Q: What chemical problem does this site on protein N-terminal glutamine amidohydrolase, from Thiotrichales, pose?

A: Oily side chains lie among charged groups and exposed backbone, so a binder must cover the former without stranding the latter. Every structure and outcome here is computed, not measured.

Q: Here is the target: MKLPEREHYRYQSRYCEENIWHLCQQPEFRHSEVVVMAATGRFFPILCQRSASTPTEPLLWDYHVVLLWHAAPDVRYLLDFDTTLPFCTPVADYFRQAFLDESVLKPRFVPLFRVMPSVEYAEKLLSDRRHMRDANGWLAEPPPWPPTSVTDSNLHKFTDMSDADYGQILTAAQVLMHTGKLRQ

And here is the starting minibinder, 63 residues long: MTENEKFDERYSEVANKILEDIIKLNKEKGLKSISLLSYDEYSDELKEDVKELYKLHQKFKAR

Computed backbone of the complex, before any changes:
């Protein structure tokens, strides 16, 4: 089976929610899920990220967005544009390599995972990129494509793990359990 | 305290110290996003702690 290649899809560094939004538009991912990662304490550590200077350095994200792809009945990949792991990494391998064990982290650093259907994410996400602007301009160069909304932003409803409107908020163990079973 | 309990305590100590130090360094640099902080800006102590964390993490996963 030929795996999706990172280079075939739209990518802009630091705009993971939009990179995944465009990935969700592809026919092969229409029945996938989106996973939004965030911690209650504003930041969570993650390993194996391109933005880190070394593979051993933990990177702190405020949020991160990846795709959970159902490639076959018993085959699940996470697709992460920003990982130094393979673009398509088996879910268990991704969690084993990219996350510190949550039992040794202070609770505020433990990430939670919002899992929702890719079709719903593509329909509901509104970002006018206001979170990437300050008084001096852009915090990072914006994508060459239009934002998903010109006037509105509801990104906080995806990244705030106290918000219950979209998807399910799972622990890492619950994500692994979710992917280890066929959907019932 | 068992050897596993001592290991877990050290792993937790190193992991959480690194995270607090990175957050503190980000604040000192006035960066709006913590992801803008590069490894080259870490102190020698923080760099050594990151190396130790990697070793501890590999041992933890091997158990």
């Amino acid at each position: 089976m030929k795996l999706p290649e990172r280079e075939h899809y739209r990518y802009q560094s630091r705009y993971c929610e939009e990179n995944i939004w465009h990935l969700c538009q592809q026919p092969e991912f229409r029945h996938s899920e989106v996973v939004v990662m965030a911690a209650t304490g504003r930041f969570f550590p993650i390993l194996c990220q391109r933005s880190a200077s070394t593979p051993t350095e933990p990177l702190l994200w405020d949020y991160h967005v990846v795709l959970l792809w159902h490639a076959a009945p018993d085959v699940r990949y996470l697709l992460d544009f920003d990982t130094t792991l393979p673009f398509c990494t088996p879910v268990a391998d991704y969690f084993r390599q990219a996350f510190l064990d949550e039992s040794v982290l202070k609770p505020r650093f433990v990430p939670l995972f919002r899992v929702m259907p890719s079709v719903e994410y593509a329909e509901k996400l509104l970002s006018d990129r206001r979170h990437m602007r300050d008084a001096n301009g852009w915090l990072a160069e914006p994508p060459p494509w239009p934002p998903t909304s010109v006037t509105d932003s509801n990104l906080h409803k995806f990244t705030d793990m106290s918000d219950a409107d979209y998807g399910q908020i799972l622990t890492a163990a619950q994500v692994l359990m979710h992917t280890g079973k066929l959907r019932q | 305290m068992t050897e596993n309990e001592k290991f877990d305590e050290r792993y937790s100590e190193v992991a959480n110290k690194i995270l607090e130090d990175i957050i503190k360094l980000n604040k000192e640099k006035g960066l709006k996003s913590i992801s803008l902080l590069s490894y080259d800006e870490y102190s020698d102590e923080l760099k050594e702690d990151v190396k130790e964390l990697y070793k501890l993490h590999q041992k933890f996963k091997a158990r």

What does the binder substitution p.Glu20Gln do?

A: The modelled interaction is about unchanged. This first-helix position still rests on target Phe109 but loses its salt bridges to target Lys106 and Arg108. Those may be dispensable, or offset by new contacts elsewhere. The start remains the running best.

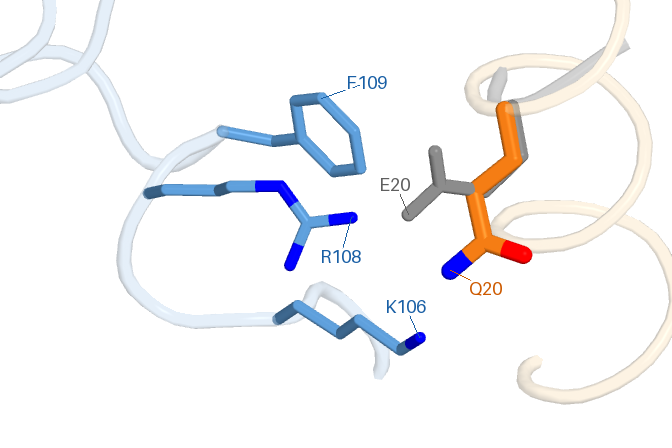
Binder p.Glu20Gln beside target Lys106, Arg108 and Phe109, with the old side chain gray, the new orange and the target blue. Only one of the repeated predictions is pictured each time, with dashes for its possible hydrogen bonds; a bond that most other predictions lack is treated as absent in the text.

Q: And p.Lys61Arg, in the second helix?

A: It is level by the score and is not kept. Lysine grazes target Arg96 and Gln97. Arginine settles against Gln97 but brings positive charge near Arg96, so attraction and repulsion may cancel.

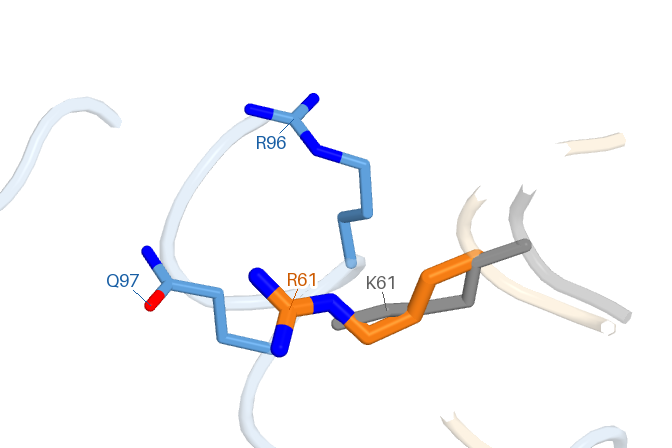
Binder p.Lys61Arg with target Arg96 and Gln97.

Q: What about p.Asp8Asn with p.Leu19His?

A: The modelled interaction gets far weaker, and no reliable binding arrangement emerges. In the running best's first helix, Asp8 only brushes target Val104, while Leu19 nestles against target Pro45, Leu60 and Phe109. Polar histidine plausibly suits that oily patch poorly, though neither substitution is tested alone.

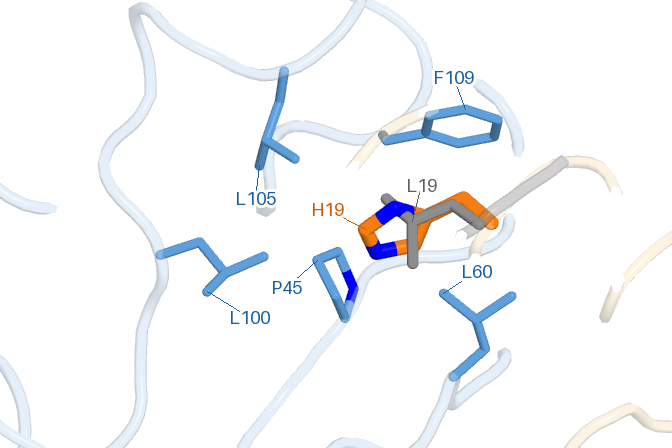
Binder p.Leu19His near target Pro45, Leu60 and Phe109.

Q: How does p.Phe60Met fare?

A: The score hardly moves, so phenylalanine stays. Its ring, in the second helix, lies against target Asp101, whereas flexible methionine only skims Asp101 and Val104. The ring seems to contribute little.

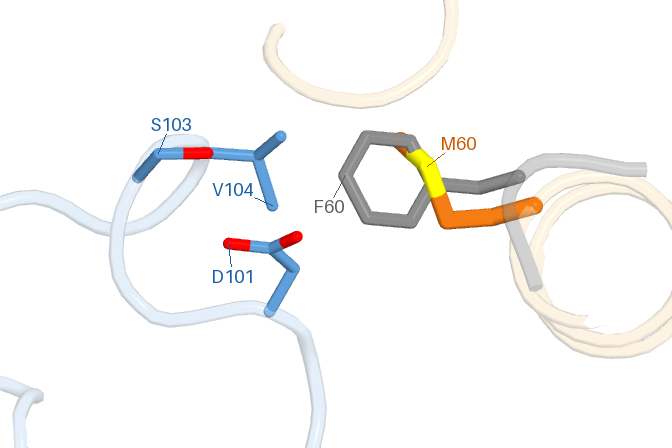
Binder p.Phe60Met with target Asp101, Ser103 and Val104.

Q: And p.Asp8Leu?

A: This design is superior by the score and becomes the running best. Both side chains only brush target Val104, so contacts do not explain the gain. Leucine favors helices more than aspartate does and may steady the binder's first helix.

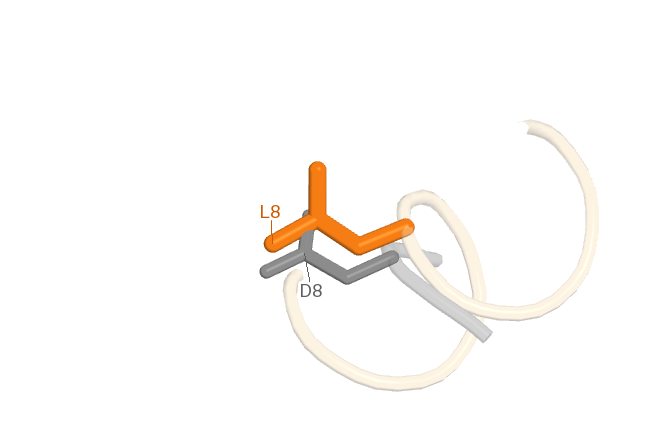
Binder p.Asp8Leu, with no target residue near enough to draw.

Q: What comes of p.Lys51Glu?

A: The modelled interaction holds steady, and the substitution is set aside. Lysine, in the second helix, has no lasting target contact. Glutamate hydrogen-bonds to target Thr56, perhaps gaining little over bonding to water.

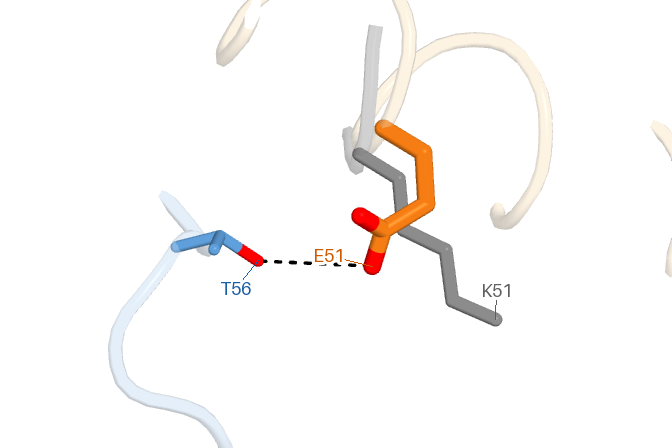
Binder p.Lys51Glu with target Thr56.

Q: How about p.Leu19Arg with p.Ser38Arg?

A: The pair is far inferior by the score, and the binder cannot be placed with confidence. Ser38, in the binder's loop, originally just grazes target Ser53. Replacing Leu19 would push a charge toward oily target Pro45, Leu60 and Phe109, the likelier cause, although either arginine could contribute.

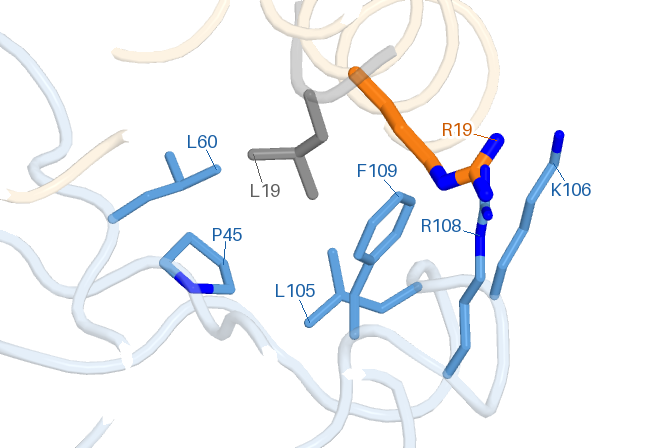
Binder p.Leu19Arg, laid onto the earlier design's pose, near target Pro45, Leu60 and Phe109.

Q: And p.Ser38Tyr on its own?

A: The modelled interaction gets weaker, so serine stays. Tyrosine, like serine, scarcely reaches target Ser53. Meanwhile, binder Ser35 loses a hydrogen bond to target Arg14, and binder Leu36 loses contact with that arginine. The bulky ring may disturb the loop.

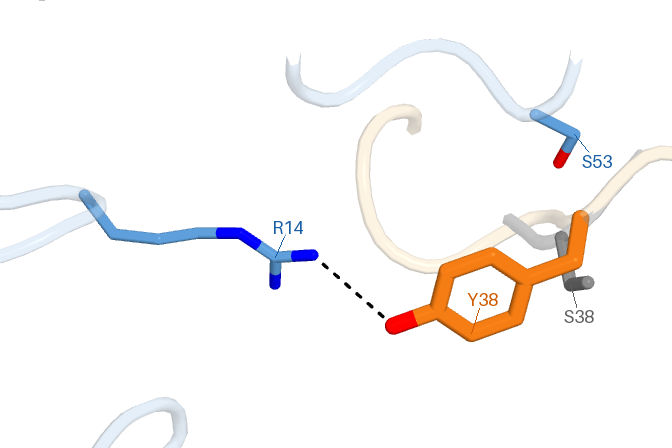
Binder p.Ser38Tyr with target Arg14 and Ser53.

Q: What happens with p.Asn16Trp?

A: Predicted binding weakens greatly, leaving no dependable pose. From the first helix, asparagine hydrogen-bonds to the backbone of target Val104 and Lys106 and sits against Leu105 and Lys106. Tryptophan is probably too large to fit so near that backbone.

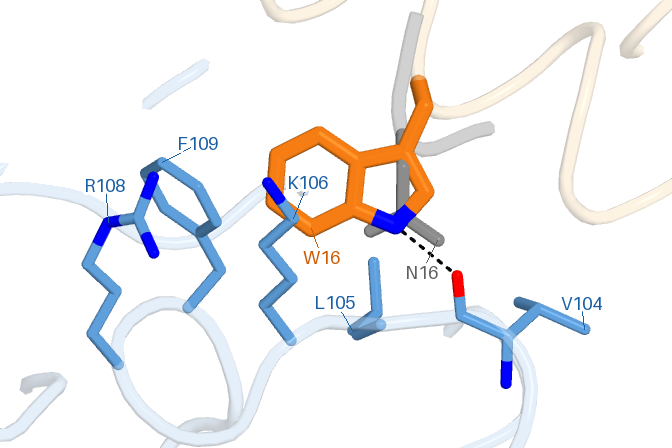
Binder p.Asn16Trp near target Val104, Leu105 and Lys106.

Q: What does p.Ile34Trp do in the loop?

A: It ties with the running best and is not adopted. Isoleucine lies against target Phe43 and Leu60, while tryptophan meets target Arg14, Trp61 and Leu139 instead. Binder Lys32 also loses its hydrogen bond to the backbone of target Arg133. The gains and losses apparently balance.

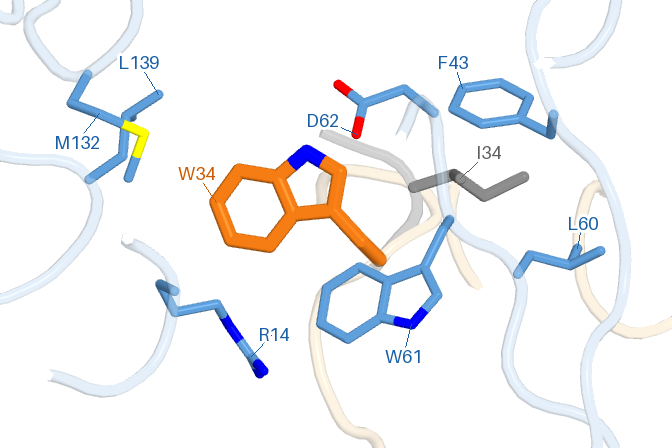
Binder p.Ile34Trp among target Arg14, Phe43, Leu60, Trp61 and Leu139.

Q: And p.Ile34Pro?

A: The modelled interaction gets far stronger, making this the running best. Proline keeps the contacts with target Phe43 and Leu60. Binder Ser35 now also meets target Leu59, and binder Lys61 meets target Gln97, although the Lys32 hydrogen bond again disappears. Proline restricts backbone rotation, so it may hold the loop in a shape that fits.

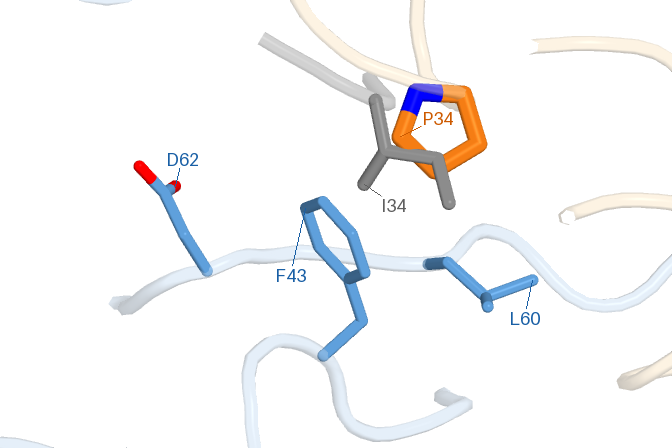
Binder p.Ile34Pro with target Phe43, Leu60 and Asp62.

Q: What follows from p.Tyr42Phe?

A: No real change registers, and tyrosine stays. This loop residue hydrogen-bonds to target Glu57 in the starting design, but in the running best it only grazes Glu57, as does phenylalanine. Removing the hydroxyl therefore probably sacrifices little.

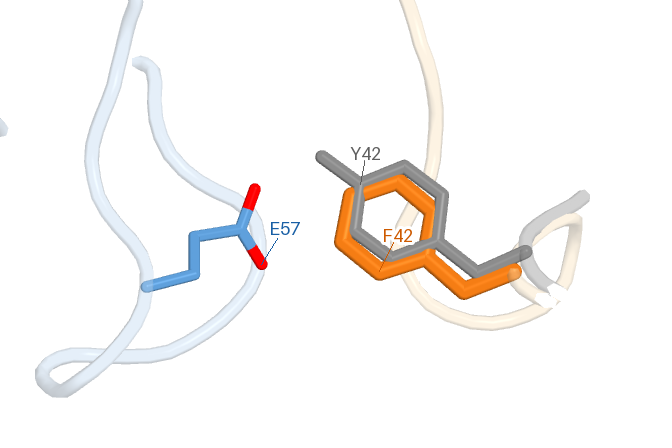
Binder p.Tyr42Phe with target Glu57.

Q: How does p.Ile18Val with p.Lys51Glu fare?

A: The pair is superior by the score, and both carry forward in the running best. At position 18 in the first helix, either side chain only skims target Pro58. Glu51 leans on target Thr56 and hydrogen-bonds to it, contacts that lysine lacks. Binder Leu19 gains contact with Pro58, while binder Leu53 loses it. Glu51 alone is neutral in an earlier background and Val18 is never isolated, so neither can take the credit.

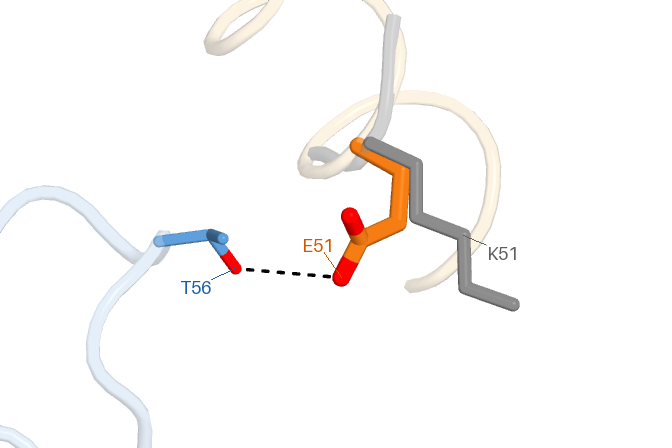
Binder p.Lys51Glu with target Thr56.

Q: And p.Lys32Phe?

A: Predicted binding is much the same, so lysine remains. Both loop side chains rest on target Leu139, suggesting that lysine's hydrocarbon stem serves as well as a ring.

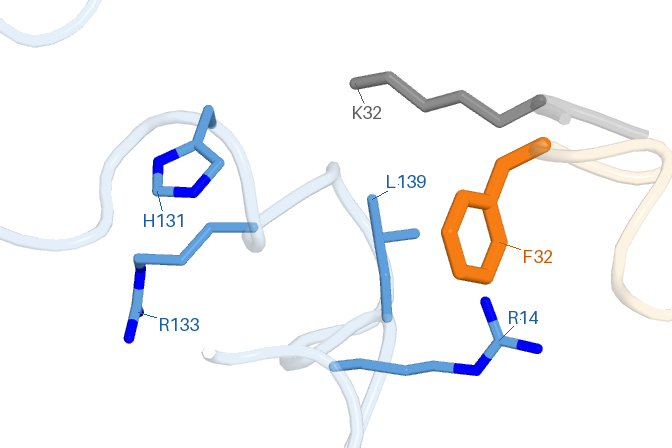
Binder p.Lys32Phe near target His131, Arg133 and Leu139.

Q: What about p.Asn16Ser?

A: It is comparable by the score and is not retained. Serine gives up asparagine's hydrogen bonds to the backbone of target Val104 and Lys106, and only brushes Lys106. Since serine is tolerated and tryptophan is not, size seems to matter more here than those bonds.

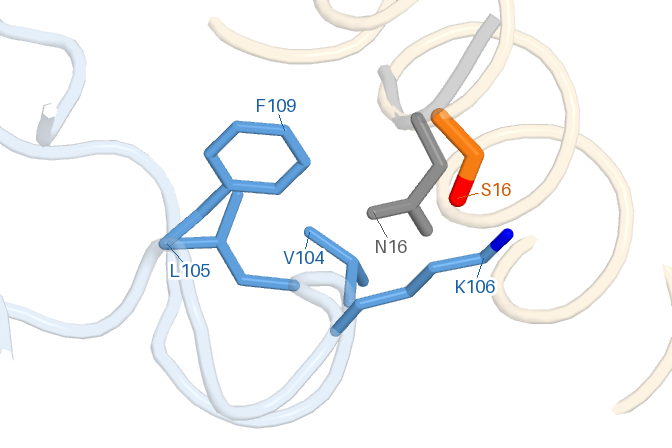
Binder p.Asn16Ser with target Val104, Leu105, Lys106 and Phe109.

Q: Which design is best overall?

A: The one combining p.Asp8Leu, p.Ile18Val, p.Ile34Pro and p.Lys51Glu. Its modelled interaction is far stronger than the start's, and its interface is predicted with confidence.

Its sequence is: MTENEKFLERYSEVANKVLEDIIKLNKEKGLKSPSLLSYDEYSDELKEDVEELYKLHQKFKAR

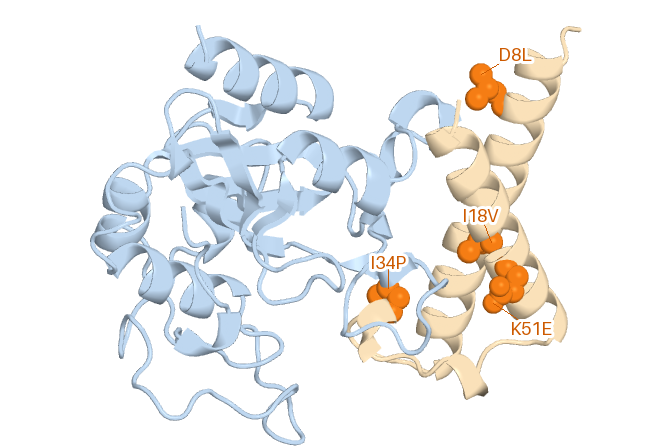
The final complex, with the target pale blue, the binder pale orange and the substituted side chains as orange spheres.

Q: What does this target want from a binder?

A: The predictions favor hydrophobic cover for target Phe43, Pro45, Leu60 and Phe109, shared among binder Leu19, Ile22, Ile23 and Pro34. Proline at 34 gives the clearest gain, and leucine at 8 helps with hardly any target contact.

Around that patch, binder Ser12 and Asn16 hydrogen-bond to target backbone, Ser35 to target Arg14, Glu51 to target Thr56, and His57 to the backbone of target Gln97. Not all of these are tested. Position 16 appears to need a compact side chain, while binder positions 20, 32, 42, 60 and 61 tolerate the alternatives tried.

The predictions argue against bulk at binder positions 16 and 38 and, less certainly because those substitutions come in pairs, against polar or charged residues at 19. An extra hydrogen bond alone does not guarantee stronger predicted binding.